Client: A lone histidine sits on a helix in the site I want to cover, on a HEPN domain-containing protein from Chloroflexota.

The target sequence is: MTDWKEAYREELALAEQDRRAGKEGRARVRARRAAGHIVGEYLRRRGLPDPGPNALDRLRFLQGMAGLPAEVYVLIAHLTMKVDVNYRLPDGVDLLADAQRLAEVLLGEG

My starting nanobody is: EVQLVESGGGVVQPGGSLRLSCVASRITFRLWSMAWYRQTPGNQRDWLATIIGEGFTRYADSVKGRFTVSRDNAKNTVYLQMNSLRPEDTALYYCRDQIRGYWGQGTLVTVSS

Consultant: Every structure and binding outcome we discuss is computed, not measured. Numbering runs sequentially along each chain, with no antibody scheme.

Your histidine is H78, hydrogen-bonded to binder S33 in the starting model. The binder's CDR2 lies against the target's helices, framework residues Y37 and W47 meet the target loop around G92, and CDR3 reaches target A77 and P90. Each variant is built on the best design so far, which I call the template.

Client: Describe the change in predicted affinity resulting from R58Y.

Consultant: Predicted affinity falls sharply. Binder R58, in CDR2, forms a salt bridge with target D98 and a hydrogen bond to the backbone of A97. Tyrosine lacks the positive charge, which may be the trouble, but the variant has no reliable pose to inspect. The template stays.

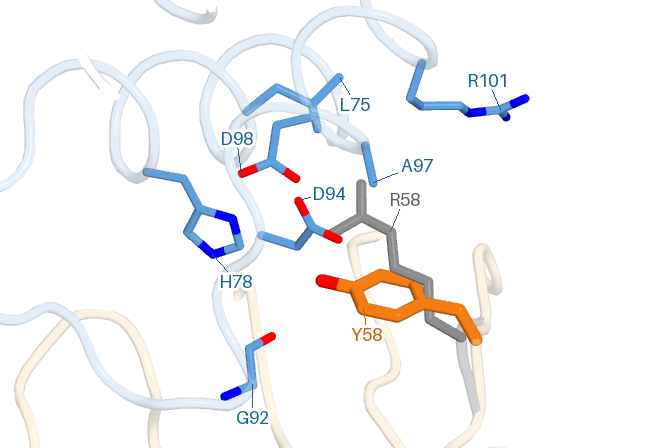
R58Y overlaid on the earlier pose near target A97 and D98, with the old side chain gray, the new one orange and target residues blue. Each close-up shows one of several predicted models, with close polar atoms joined by dashes; the text counts only contacts that most of the models share.

Client: G53T: keep or toss, binding-wise?

Consultant: Keep; predicted binding improves. Binder G53, in CDR2, only grazes target E71 and V74, whereas threonine rests against E71, perhaps filling a small gap. Its neighbors shift too: binder F56 leaves E71 for target L75 and A97, and binder R58 stops packing against D98 and hydrogen-bonds to the backbone of target G92. This becomes the template.

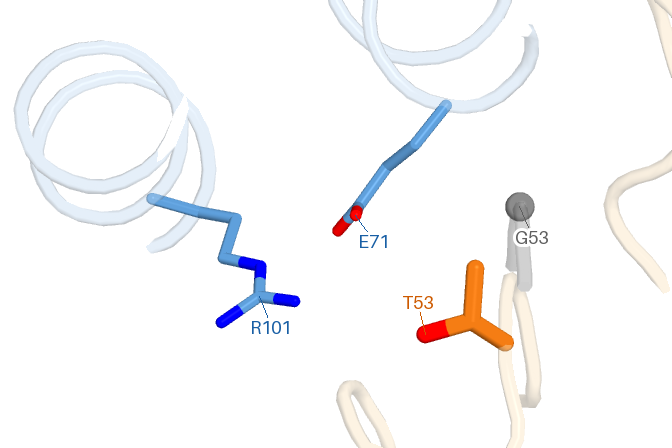
G53T near target E71 and R101, with the old binder overlaid on the new pose.

Client: If W32G/I52G/R58Q were the only difference from the template, would binding remain the same?

Consultant: No, it is predicted to decrease greatly. In the template, W32 in CDR1 brushes target V74, I52 in CDR2 lies against V74 and H78, and R58 meets G92 and D94. The swaps remove hydrophobic surface and a charge together, and no convincing complex emerges, so I cannot divide the blame.

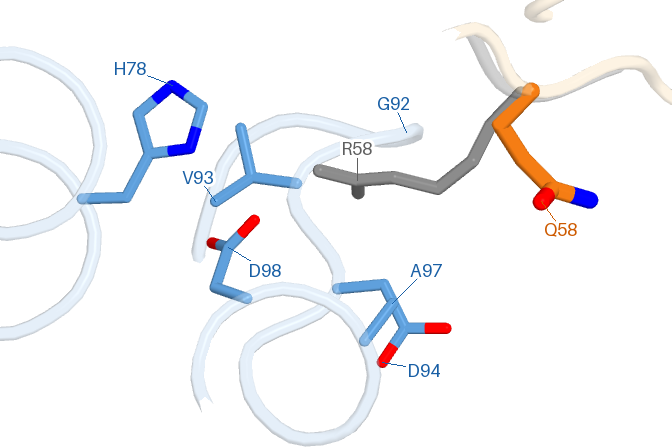
The R58Q swap overlaid on the earlier pose, near target G92, D94 and D98.

Client: Is the R58F variant predicted to bind the target more strongly?

Consultant: No, it appears to bind far more weakly, with no dependable placement. Phenylalanine's side chain cannot replace the hydrogen bond to the backbone of target G92 or complement the acidic D94. As with tyrosine, a neutral ring seems ill suited to this patch.

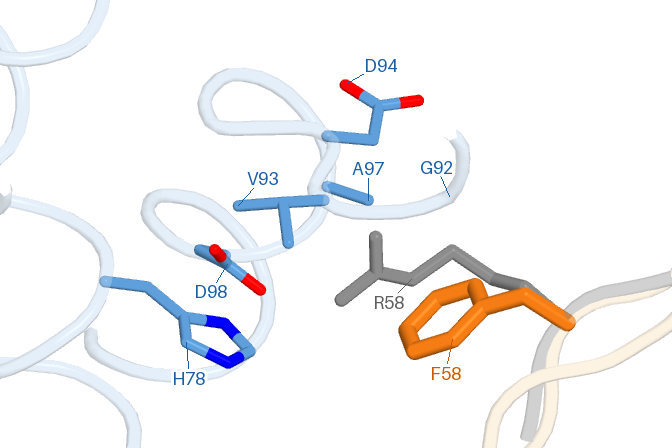
R58F overlaid on the earlier pose, near target G92, D94 and D98.

Client: What change in predicted affinity results from T53L?

Consultant: Predicted affinity drops steeply, and the pose becomes uncertain. Binder T53 fits against target E71, where leucine would be bulkier and wholly nonpolar. Since threonine outdoes both glycine and leucine, I infer that this spot suits a modest, partly polar side chain.

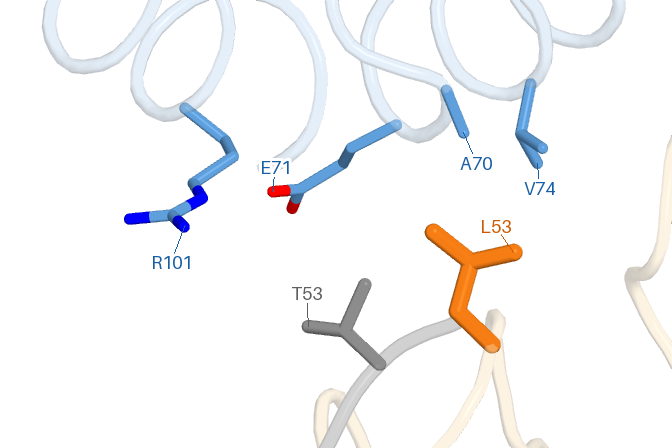
T53L with target A70, E71, V74 and R101.

Client: I99N: keep or toss?

Consultant: Toss; predicted binding worsens greatly. Binder I99, in CDR3, sits against target A77. A polar amide is probably a poor partner for alanine's methyl group, though there is no trustworthy pose to confirm that.

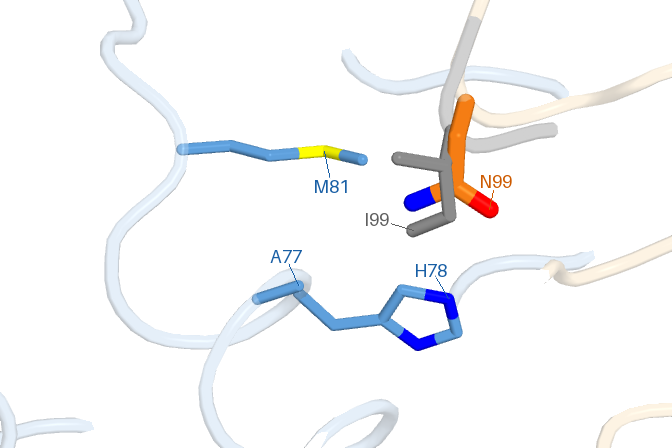
I99N with target A77, H78 and M81.

Client: If F56P were the only difference, would binding remain the same?

Consultant: No, it is expected to decrease. Binder F56, in CDR2, spans target L75, A97 and R101, while proline reaches only R101. Binder I52 also loses target H78, and T53 loses E71, suggesting that proline's constrained backbone disturbs the loop.

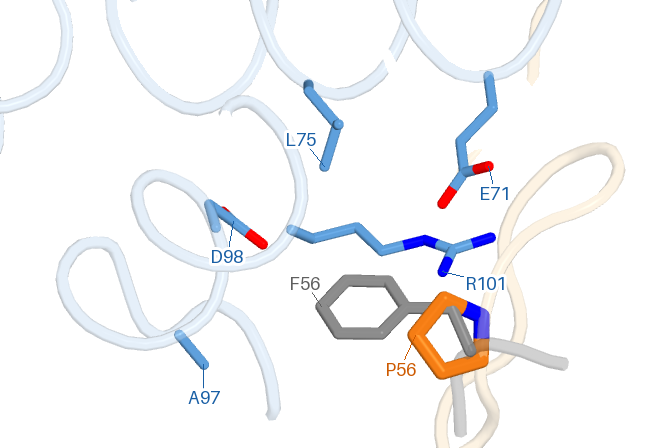
F56P with target L75, A97 and R101.

Client: Is the F56M variant predicted to bind more strongly?

Consultant: No, it appears to bind more weakly. Methionine retains target L75 and R101 but trades A97 for D98. Contacts around target D91 rearrange, while binder R96 loses P90 and I99 loses A77. A flexible chain may seat the binder less well than a flat ring. The template still carries only G53T.

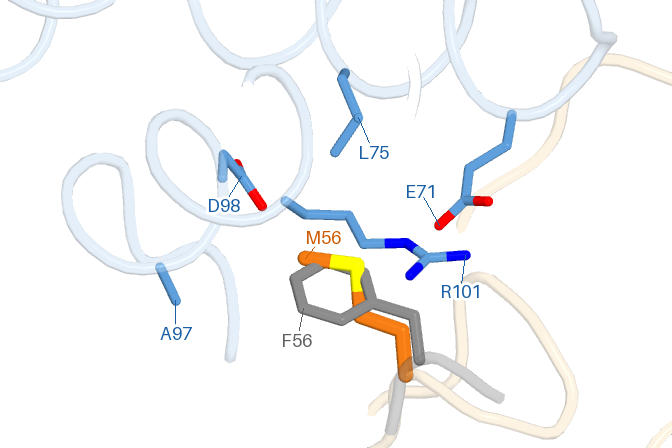
F56M with target L75, A97, D98 and R101.

Client: Describe what R30Y/G55E/R96D does to predicted affinity.

Consultant: Predicted affinity falls a long way, leaving no credible pose. In the template, R30 in CDR1 touches target Y73, G55 in CDR2 skims R101, and R96 in CDR3 lies against P90. All three swaps make the binder more negative, which could be costly at a site rich in acidic residues, but their effects cannot be separated.

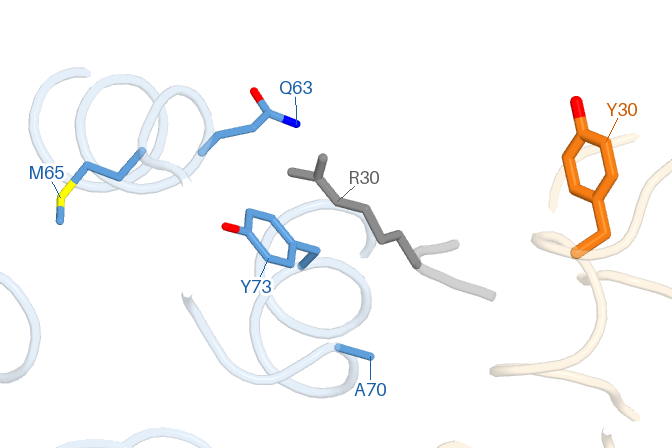
The R30Y swap overlaid on the earlier pose, near target A70 and Y73.

Client: Binding-wise, do I keep or toss F56Y?

Consultant: Keep; modelled binding improves. Tyrosine preserves the ring against target L75 and R101 and adds hydrogen bonds to the backbone of A97 and D98 and to the D98 side chain. Its hydroxyl likely supplies polar pairing that phenylalanine, methionine and proline cannot. F56Y joins G53T in the template.

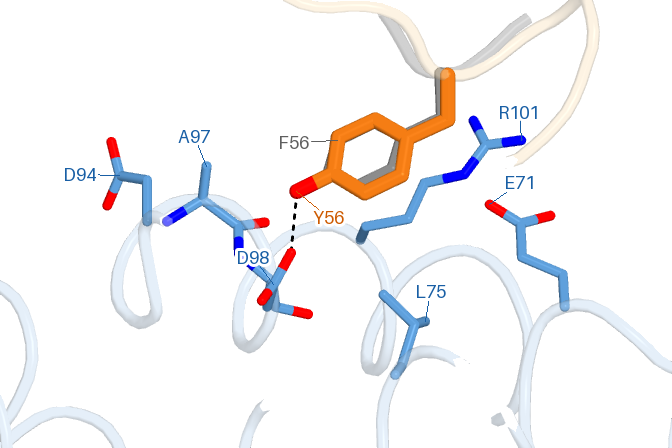
F56Y with target L75, A97, D98 and R101.

Client: With G55T as the only difference, would binding remain the same?

Consultant: Yes, it is predicted to stay about the same. Threonine turns a glancing contact with target R101 into a hydrogen bond, and binder W32 settles against target V74. However, binder Y37 loses its bond to the backbone of target D91, so the changes may cancel. The template is unchanged.

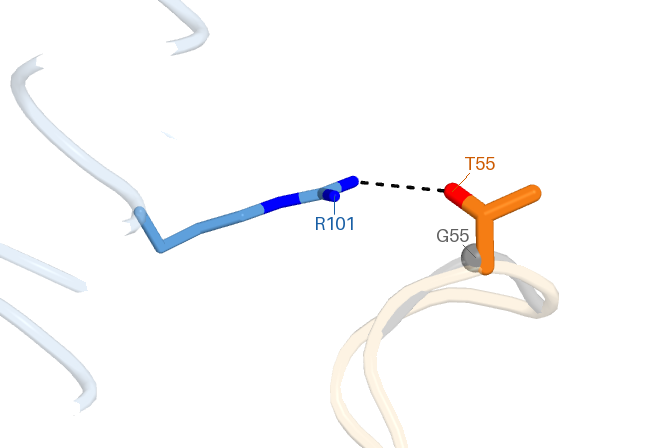
G55T with target R101.

Client: Is the W32T variant predicted to bind the target more strongly?

Consultant: Yes, it appears to bind more strongly, and it becomes the template. The contacts do not really explain why, since both side chains hardly reach target V74. Elsewhere, binder L31 gains packing against target A70, while S33 loses packing against H78.

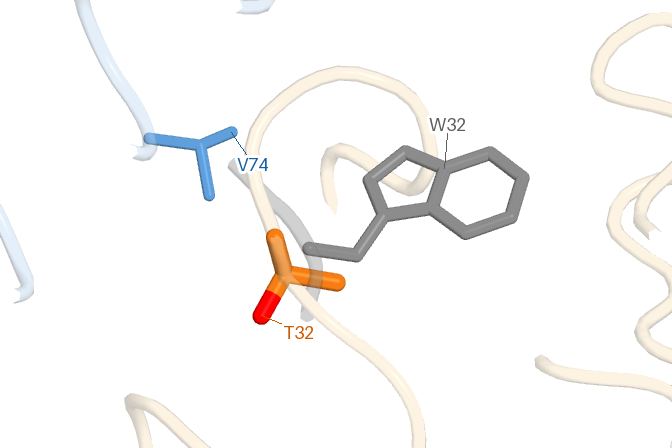
W32T with target V74.

Client: How does predicted affinity change with L31F?

Consultant: Predicted affinity holds roughly steady. At this CDR1 position, leucine and phenylalanine both cover target A70 and Y73, so either hydrophobic group seems adequate. Binder R30 picks up target A70 and Q98 picks up P90, without evident benefit. L31 stays.

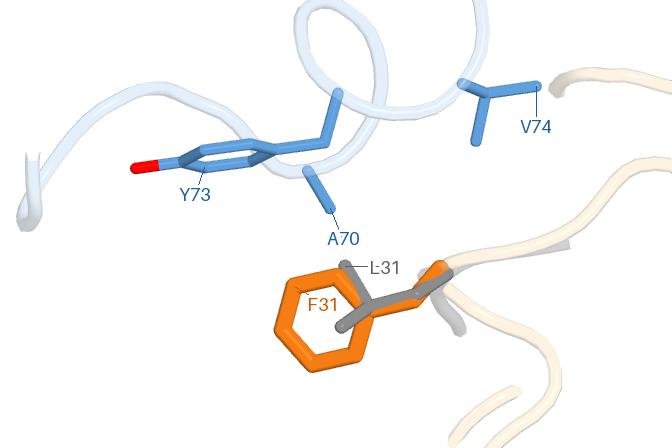
L31F with target A70, Y73 and V74.

Client: I99V: keep or toss, binding-wise?

Consultant: Either. Predicted binding is essentially unaffected. The shorter valine gives up target H78 but holds A77, suggesting that nonpolar contact with A77 matters more here. The template retains isoleucine.

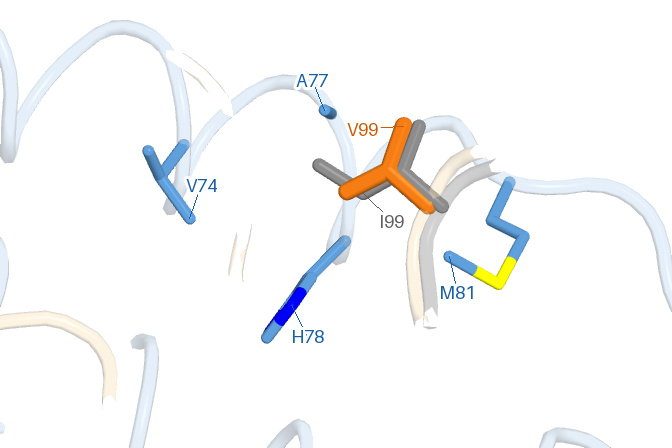
I99V with target A77, H78 and M81.

Client: If I52N/Y56I/I99T were the only difference, would binding remain the same?

Consultant: No, computed binding decreases severely, and the binder finds no clear placement. Polar residues replace binder I52, against target V74 and H78, and I99, against A77 and H78. Y56I removes both the ring and its hydrogen bonds to target A97 and D98. Any or all of these losses could be responsible.

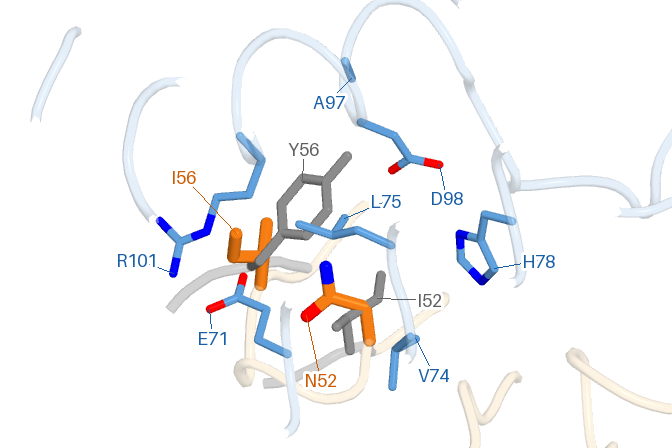
Y56I and I52N overlaid on the earlier pose, near target V74, L75, H78 and D98.

Client: Is the R58K variant predicted to bind more strongly?

Consultant: No, it appears comparable. In the current template, binder R58 forms a salt bridge with target D94. Lysine preserves that and the packing against G92, but loses the hydrogen bond to G92's backbone, while binder Y37 and T50 gain bonds to target D91. Set beside tyrosine and phenylalanine, this suggests that positive charge on a flexible chain is what counts. R58 stays.

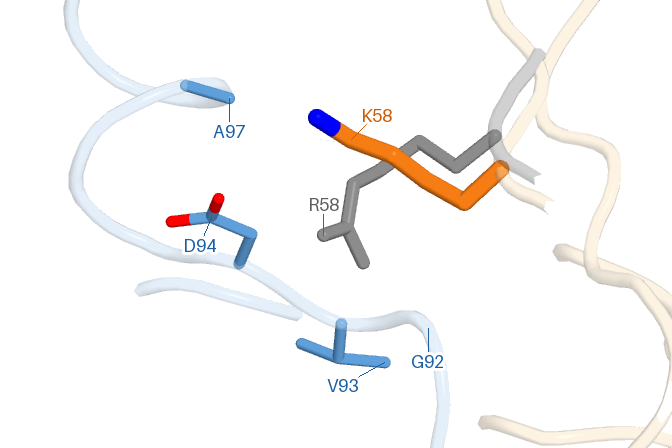
R58K with target G92, V93, D94 and A97.

Client: Describe the change in predicted affinity resulting from F29I/G55T/I99L.

Consultant: Predicted affinity rises, and all three swaps enter the template. Binder position 29, in CDR1, has no lasting target contact before or after. T55 hydrogen-bonds to target R101, and L99 keeps A77 while exchanging H78 for M81, a plausible hydrophobic partner. Binder Y37 and T50 gain bonds to target D91, R30 gains A70, and L31 loses Y73. G55T alone makes little difference on an earlier template, and the other swaps are never isolated, so the credit belongs to the combination.

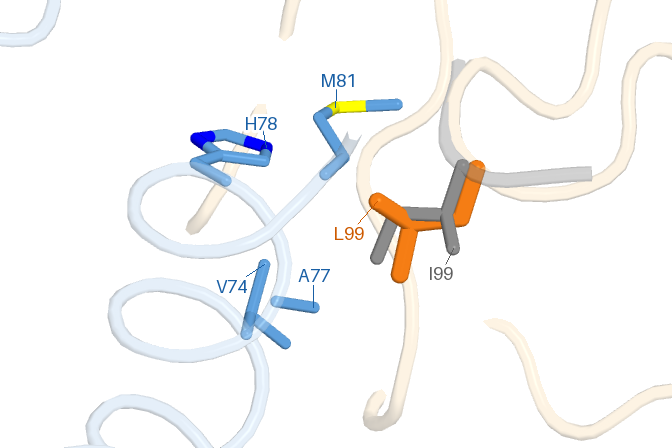
The I99L swap with target A77, H78 and M81.

Client: Which design comes out best overall?

Consultant: The one carrying F29I/W32T/G53T/G55T/F56Y/I99L. It is predicted to bind far better than the start, and its interface is modelled with confidence.

Its sequence is: EVQLVESGGGVVQPGGSLRLSCVASRITIRLTSMAWYRQTPGNQRDWLATIITETYTRYADSVKGRFTVSRDNAKNTVYLQMNSLRPEDTALYYCRDQLRGYWGQGTLVTVSS

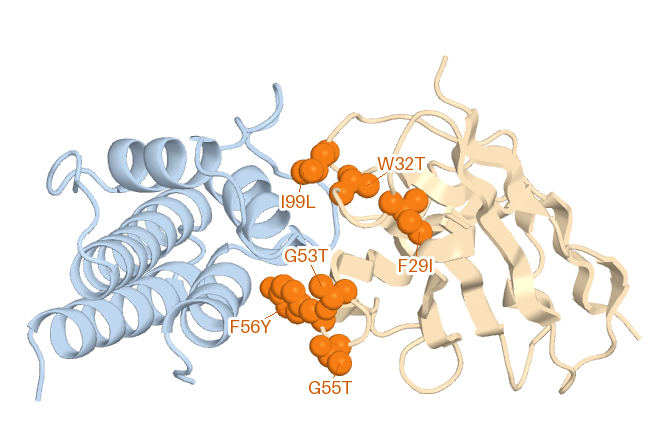
The whole final complex, with the target pale blue, the binder pale orange and side chains that differ from the start as orange spheres.

Client: So what does this target want from a binder?

Consultant: The predictions favor an interface carried largely by CDR2. Binder position 56 does best with tyrosine, which lies against target L75 and R101 and bonds to A97 and D98. Position 58 calls for arginine or lysine beside target D94, and position 53 for a compact threonine against E71. In the final model, binder T53 and T55 both hydrogen-bond to target R101. Binder I52 covers target V74 and H78, though it is never changed alone.

Outside CDR2, the predictions favor an aliphatic side chain at binder 99 against target A77, accept leucine or phenylalanine at 31, and prefer threonine to tryptophan at 32. Binder S33 bonds to target H78, while Y37, W47, T50 and Q98 hold the target loop from P90 to G92, although no variant probes those positions.

They argue against a neutral ring at binder 58, leucine at 53, proline or methionine at 56, and asparagine at 99. They also disfavor combined swaps that strip hydrophobic contacts or add substantial negative charge facing this acidic site.